The target is a Bet v I/Major latex protein domain-containing protein from Marchantiales, and the binder is an 85-residue helical minibinder. Every structure and binding outcome here is computed; none is measured.

Target sequence: MSQLEQELACEMHLIVPPDQVWRAFKDLHNLLPRILPGFIDSASLLEGDGGVGSIREIKFGLVVPGQSYSKERIDVLDNEQRICSCSMLSGEMMENFSSYRTTWQFNPATGGQGTDVKWKIEYVPVGEHGSLDKFKDSALLMVKQIEGHLIATAEYTPPSQQQKLRAALLS

Starting binder: MDESVVEAAEKLFEKLSETYGDPEDFAYNFVNQLEFARKFGNMDELEEAIEEALELIEEDPDYRGVVDYVAREFDEQRRRYREER

Co-folded model of the target and the binder:
């Protein structure tokens, strides 16, 4: 039985600047196995260079119940607004959805420091489904791990911003 | 204990310690992983392996300054996990 498209959304605040979050986010296929090593076995671009039309594969670790992999296509990559949308193409989760699309946006925080992160999914379920809170929770924890990485390293921080970030963290 | 769960926990410790050489940075990111495990509902399966990883941290002098913090955060995540079920 076909169902209508539905939406789940949330927001969170990170203390790191949006350009660094965005640079790390665009490089997730290299970054995820390093910051979530028990949960992500590997990540790779199967097609494309990371732009629109690229396909990313994630292979999950054994501690992720019920999932071994996913494949996503990048549908939107807007560098000016820091918006990325991806459609799920395959994976065990697609047994429960006929469509599943994730959208991320990384805005400068309204308070002046850090990043306001917006996340949403637009999905069409197949049959009945339980709470989708675990998808929300995993998305939020992923960006929290990105924050931790940006605090700990300069990998995605331009040199002109490195001293400012360290001063803010030390205060 | 499930050997694949133990291997995942040992991989977590090994990879995070390779990625974050500063023990405080390691501890921050390791604790975030404990919260992730609680929210996915696999804390029971990981508990023994995480306790083994804590023993490795306790034996390493470089980590002495963070061992109490990590242990306390693990206990708190375990407490929340039990309350939420």
């Amino acid at each position: 039985m076909s169902q209508l498209e539905q939406e789940l959304a949330c927001e969170m605040h990170l203390i790191v600047p949006p350009d660094q979050v965005w640079r790390a986010f665009k490089d997730l296929h290299n970054l995820l196995p390093r910051i979530l090593p028990g949960f992500i076995d590997s990540a790779s671009l199967l097609e494309g260079d990371g732009g629109v039309g690229s396909i990313r594969e994630i292979k999950f670790g054994l501690v992720v119940p019920g999932q071994s992999y996913s494949k996503e296509r990048i549908d939107v990559l807007d560098n000016e607004q820091r918006i990325c949308s991806c459609s799920m193409l395959s994976g065990e989760m697609m047994e429960n959805f006929s469509s599943y699309r994730t959208t991320w946006q990384f805005n400068p925080a309204t308070g002046g420091q850090g990043t306001d992160v917006k996340w949403k999914i637009e999905y069409v379920p197949v049959g009945e489904h339980g709470s989708l809170d675990k998808f929300k929770d995993s998305a939020l924890l992923m960006v929290k791990q990105i924050e931790g990485h940006l605090i700990a390293t300069a990998e995605y921080t331009p040199p002109s911003q490195q001293q400012k970030l360290r001063a803010a963290l030390l205060s | 204990m499930d050997e694949s769960v133990v291997e995942a926990a040992e991989k977590l410790f090994e990879k995070l310690s390779e990625t974050y050489g500063d023990p405080e940075d390691f501890a921050y990111n390791f604790v975030n992983q404990l919260e992730f495990a609680r929210k996915f509902g696999n804390m029971d399966e990981l508990e023994e392996a995480i306790e083994e990883a804590l023993e490795l941290i306790e034996e390493d002098p470089d980590y002495r300054g963070v061992v109490d913090y990590v242990a306390r955060e693990f206990d708190e995540q375990r407490r929340r996990y039990r309350e939420e079920r």

The binder's first helix lies against target loop residues P37 and L62, with binder K11 forming a salt bridge to target D41. Its second helix follows the target helix carrying L141, Q145 and G148, and its third touches target V63. Each variant is built on the baseline, the best design so far, and compared with it.

## A8L and N29Y

Do A8L and N29Y leave predicted binding better or worse? Neither; it looks about equal.

Binder A8 only grazes the target, whereas leucine reaches target L62. Tyrosine keeps binder position 29 against target G148 and adds hydrogen bonds to the backbone there. Other contacts on the second helix disappear, perhaps offsetting these gains. The baseline stands.

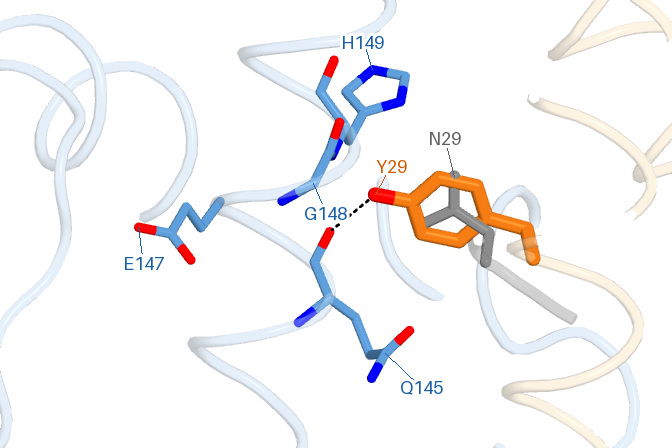
N29Y near target Q145, G148 and H149, with the old side chain gray, the new one orange and target residues blue. These views use one predicted model apiece and draw its polar contacts as dashes; only those that persist from model to model count as bonds in the text.

## V5A and K11Y

Are V5A and K11Y deleterious to binding? No, the pair is predicted to be neutral.

Alanine gives up the faint touch of binder V5 on target V63. Tyrosine trades the salt bridge with target D41 for packing on target P37, so that charge pair seems dispensable here. Neither replacement is kept.

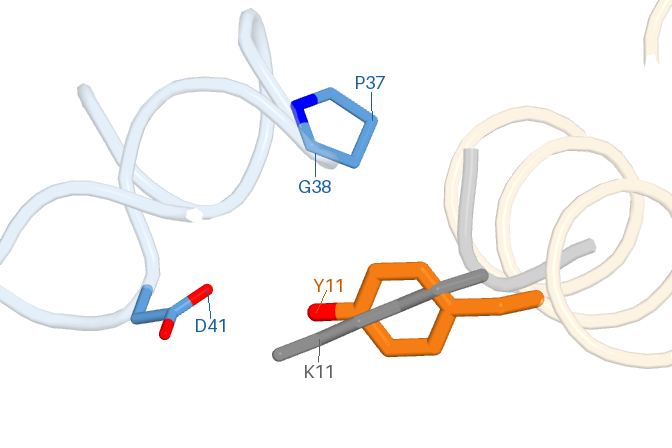
K11Y beside target P37, G38 and D41.

## S4A and N42M

Does the variant with S4A and N42M retain less affinity than the baseline? No, it is expected to retain about the same.

Binder position 4 rests on target L62 either way. Methionine exchanges the hydrogen bond from binder N42 to the target V63 backbone for nonpolar contact with target F39, V63, V64 and P65, apparently an even trade. The baseline is unchanged.

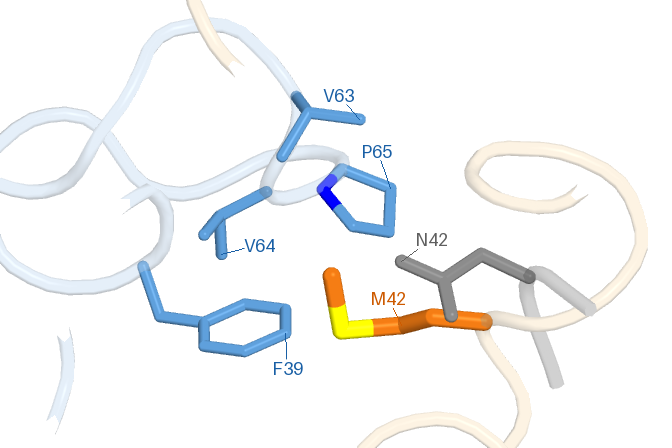
N42M among target F39, V63, V64 and P65.

## V5I, L12I, Q33M and F36L

Should we worry that V5I, L12I, Q33M and F36L might wreck binding? No, they are predicted to enhance it.

The isoleucines keep their predecessors' contacts. Binder M33 gives up glutamine's hydrogen bond to the target I35 backbone and packs on target P37 and F39, while binder L36 touches less than phenylalanine did but retains target F39 and L141. Flexible, nonpolar side chains may suit this greasy patch, though no single replacement can be credited. All four enter the baseline.

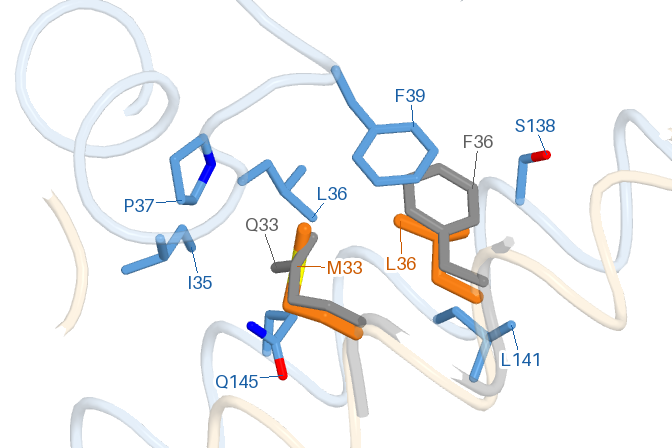
Q33M and F36L facing target I35, L36, P37, F39 and L141.

## L16I

With L16I, does the binder hold the target more or less tightly than the baseline does? Less tightly, by prediction.

Both side chains pack on target P37. Elsewhere, a hydrogen bond from the binder N29 backbone to target Q145 vanishes while other contacts appear. The contacts give no clear explanation, though isoleucine's branch near the backbone may sit less comfortably in the helix. Leucine stays.

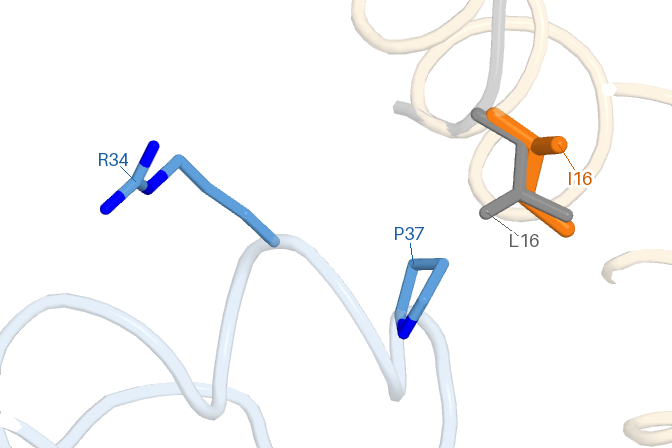
L16I near target R34 and P37.

## K11R and L16R

Are K11R and L16R deleterious? Yes, predicted binding suffers severely.

The variant has no reliable pose, so its contacts are unknown. Arginine preserves the charge that pairs binder K11 with target D41, but at binder position 16 it puts a charge where leucine meets target P37. That makes L16R the likelier cause, without isolating it. Both are dropped.

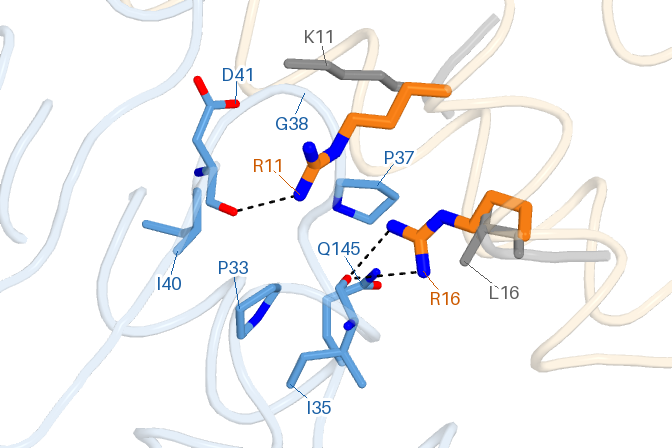
L16R and K11R near target I35, P37, G38 and D41.

## N29F

Does the N29F variant retain less affinity? No, its modelled affinity is about the same.

Phenylalanine spreads over target Q145, G148 and H149, but the backbone hydrogen bond from binder position 29 to Q145 is lost. As with tyrosine earlier, a ring seems to fit without bringing an advantage. Asparagine remains.

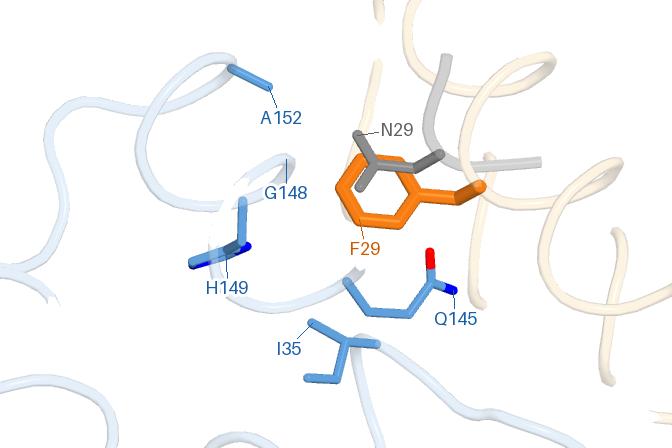
N29F against target Q145, G148 and H149.

## L16K, E35I, F40H and L46Q

Is there reason to fear L16K, E35I, F40H and L46Q? Yes, binding is predicted to worsen greatly.

No trustworthy pose emerges. In the baseline, binder L16 touches target P37, E35 touches L141, F40 touches S138, and L46 touches F39 and V63. Apart from E35I, each replacement makes a nonpolar contact residue more polar, which probably works against burial. None is adopted.

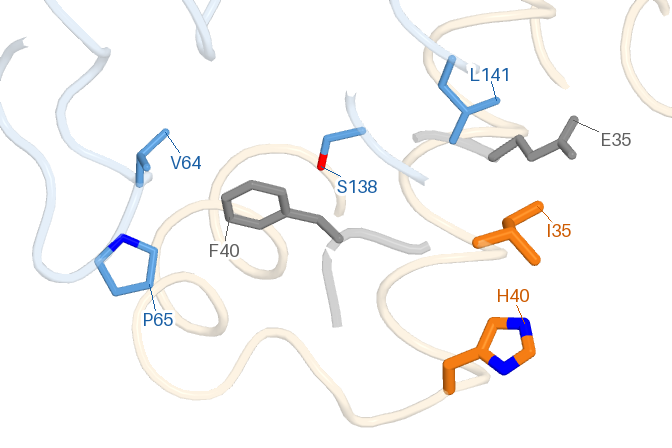
F40H and E35I near target P65, S138 and L141, with the variant laid onto the earlier pose.

## T19A

Does T19A leave the binder better or worse off? Its predicted binding is worse.

Binder T19 hydrogen-bonds to the backbone of target R34. Alanine has no hydroxyl and merely brushes target R34 and T153, so the missing bond is the likely cost. Threonine stays.

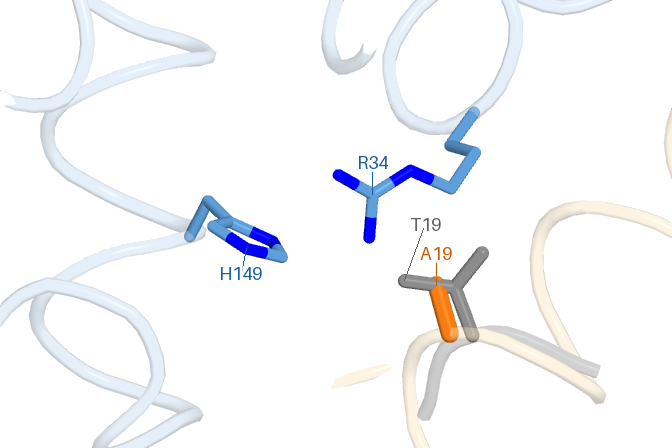
T19A near target R34 and H149.

## S4R

Is S4R deleterious to binding? No, it is predicted to be advantageous.

Binder S4 hardly reaches target L62 in this baseline, whereas arginine packs against it, plausibly using the long nonpolar stem of its side chain. Binder L16 also gains contact with target I35, although binder N32 lets go of target Q145. S4R is carried forward.

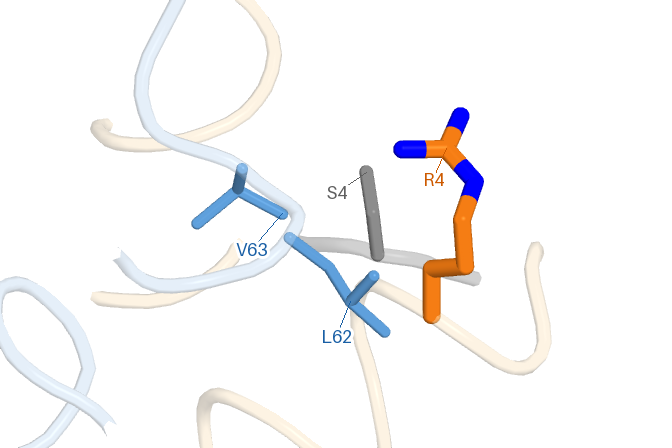
S4R beside target L62 and V63.

## D25W, Y28K, N29H and K39Y

Does the variant with D25W, Y28K, N29H and K39Y retain less affinity? Yes, it is expected to retain less.

Binder W25 covers more of the target helix around A152, H29 adds hydrogen bonds to its backbone, and Y39 reaches target D137. However, lysine abandons the packing of binder Y28 on target G148, and binder L16 and F40 lose contacts too. Losing the ring over glycine may matter, but the causes cannot be separated. The baseline holds.

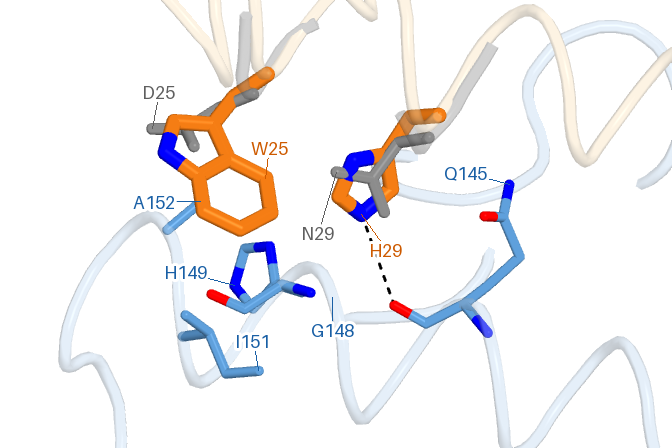
N29H and D25W along target Q145, G148, H149, I151 and A152.

## K15W

Should we worry about K15W? Yes, computed binding deteriorates sharply.

Binder K15 lies against target P37, and with tryptophan no dependable pose is found. A slender, flexible side chain may fit beside this loop where a broad, rigid one cannot, though the lost charge could also matter. Lysine is retained.

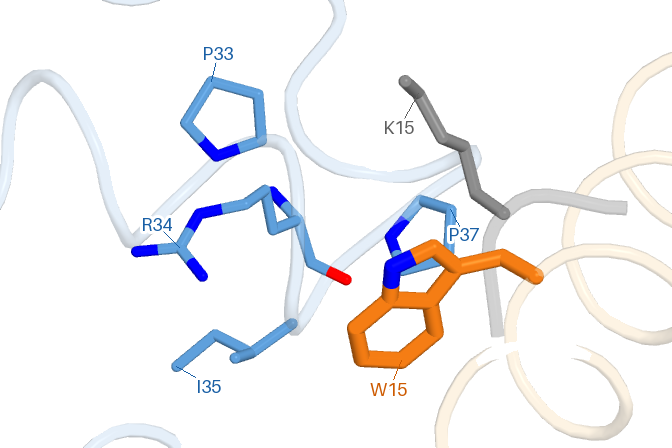
K15W near target P33, R34, I35 and P37.

## D25W, L36I, F40Y and E45I

Do D25W, L36I, F40Y and E45I strengthen or weaken the binder's grip on the target? They are predicted to weaken it greatly.

Binder W25 adds target I151, and Y40 adds target V64 and K134. Binder I36 gains target Q145 but loses target L36 and S138, while binder I45 shifts from target V63 to L62. Binder A8, L16 and M33 also lose contacts, hinting at a poorer overall fit, but nothing clearly explains so large a drop. The variant is set aside.

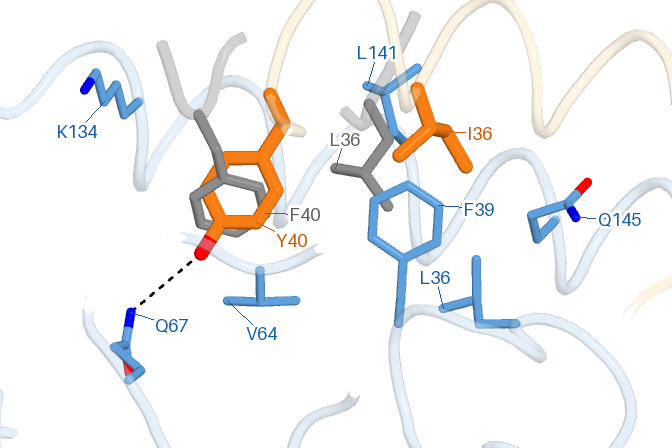
F40Y and L36I among target F39, V64, K134, L141 and Q145.

## Y28F and E35R

Are Y28F and E35R deleterious? No, together they are predicted to help.

Without the hydroxyl, binder F28 stays on target G148 and adds the nonpolar I151. Binder E35 only skims target L141, and arginine makes no lasting contact. Binder N29 and N32 gain hydrogen bonds to the target helix, while some packing elsewhere is lost. Closer seating on that helix may explain the benefit. Both replacements join the baseline.

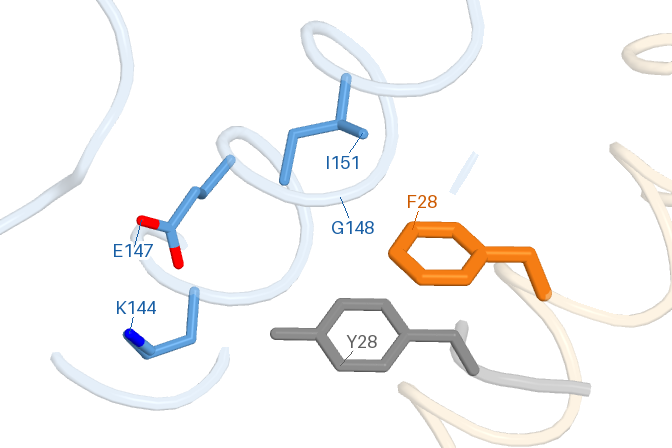
Y28F beside target K144, E147, G148 and I151.

## K39L and N42T

Does the variant with K39L and N42T retain less affinity? Yes, the prediction is that it does.

Leucine brings the previously free binder position 39 onto target K134, D137 and S138. Threonine swaps the hydrogen bond between binder N42 and target D137 for one to the target V63 backbone. The pose shifts, breaking the bonds from binder R4 to the target L62 backbone and from binder K11 to target D41, which may outweigh the new packing. Neither is kept.

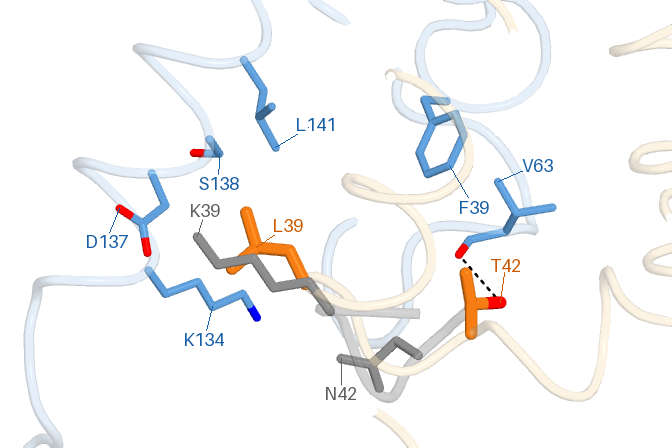
N42T and K39L near target V63, K134, D137 and S138, with the old binder laid onto the new pose.

## T19Q and V66A

Might T19Q and V66A wreck binding? Yes, a large loss is predicted.

No convincing pose results. Glutamine may be too long to reproduce the hydrogen bond from binder T19 to the target R34 backbone, consistent with the cost of alanine there. Binder V66 has no stable target contact, but shrinking it could disturb the fold. The baseline stands.

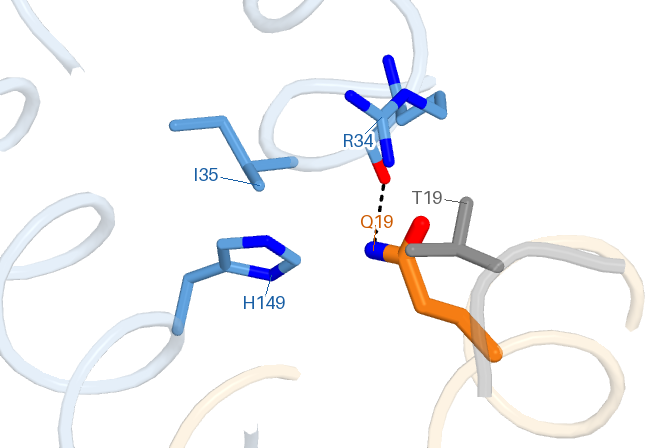
T19Q near target R34, I35 and H149.

## R4N, Y20E, L36M and E45A

How does the variant with R4N, Y20E, L36M and E45A compare with the baseline? Its modelled binding is much worse.

Binder N4 loses arginine's hydrogen bond and most of its packing at target L62. Binder E20 still hydrogen-bonds to target H149 but lacks the ring that covered H149 and T153. Binder M36 moves from target K144 and Q145 toward F39, and binder A45 releases target V63. The pose shifts, and these losses probably add up. None is kept.

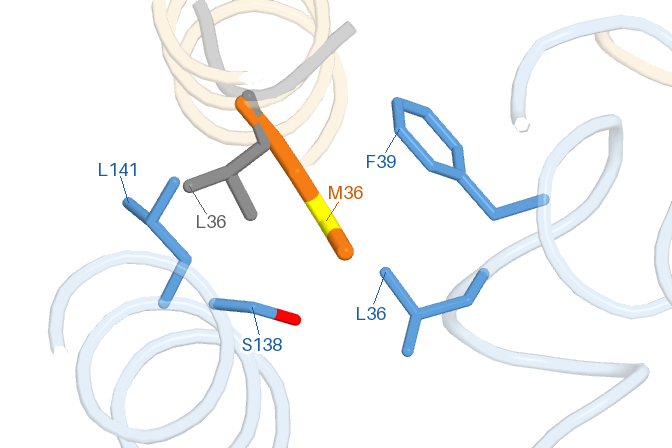
L36M near target L36, F39, S138 and L141, with the old binder laid onto the new pose.

## What the target favors

The best design carries S4R, V5I, L12I, Y28F, Q33M, E35R and F36L. It is predicted to bind far better than the start, with a confidently modelled interface.

Final binder: MDERIVEAAEKIFEKLSETYGDPEDFAFNFVNMLRLARKFGNMDELEEAIEEALELIEEDPDYRGVVDYVAREFDEQRRRYREER

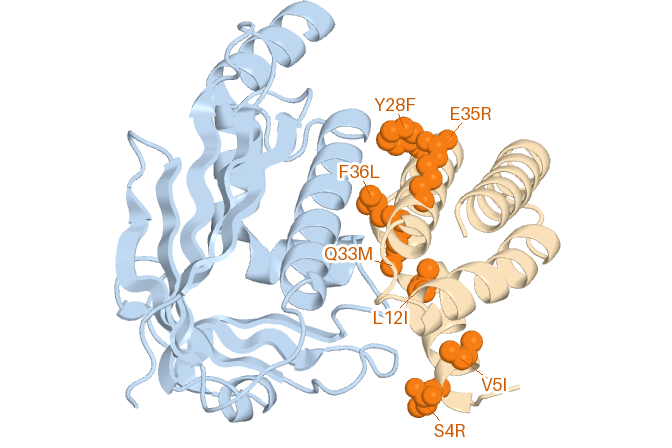
The final complex, with the target pale blue, the binder pale orange and side chains that differ from the start as orange spheres.

Along the target's loops, the predictions favor a long arginine at binder position 4 against target L62, lysine at 15 and leucine at 16 against target P37, and a short hydroxyl-bearing threonine at 19 for the target R34 backbone.

Along the target's helix, they favor rings at binder positions 20 and 28, over target H149 and G148 respectively. Binder N29 and N32 supply hydrogen bonds, though 29 also tolerates a ring. Nonpolar binder M33, L36, F40, M43 and L46 cover the patch around target L36, F39, L141 and V63. Support for most of these choices comes from combined replacements or modelled contacts alone.

The predictions argue against tryptophan at binder position 15, isoleucine or probably a charge at 16, removing the hydroxyl at 19, and making the nonpolar contacts polar. Extra local contact offers little when the rest of the binder slips out of place.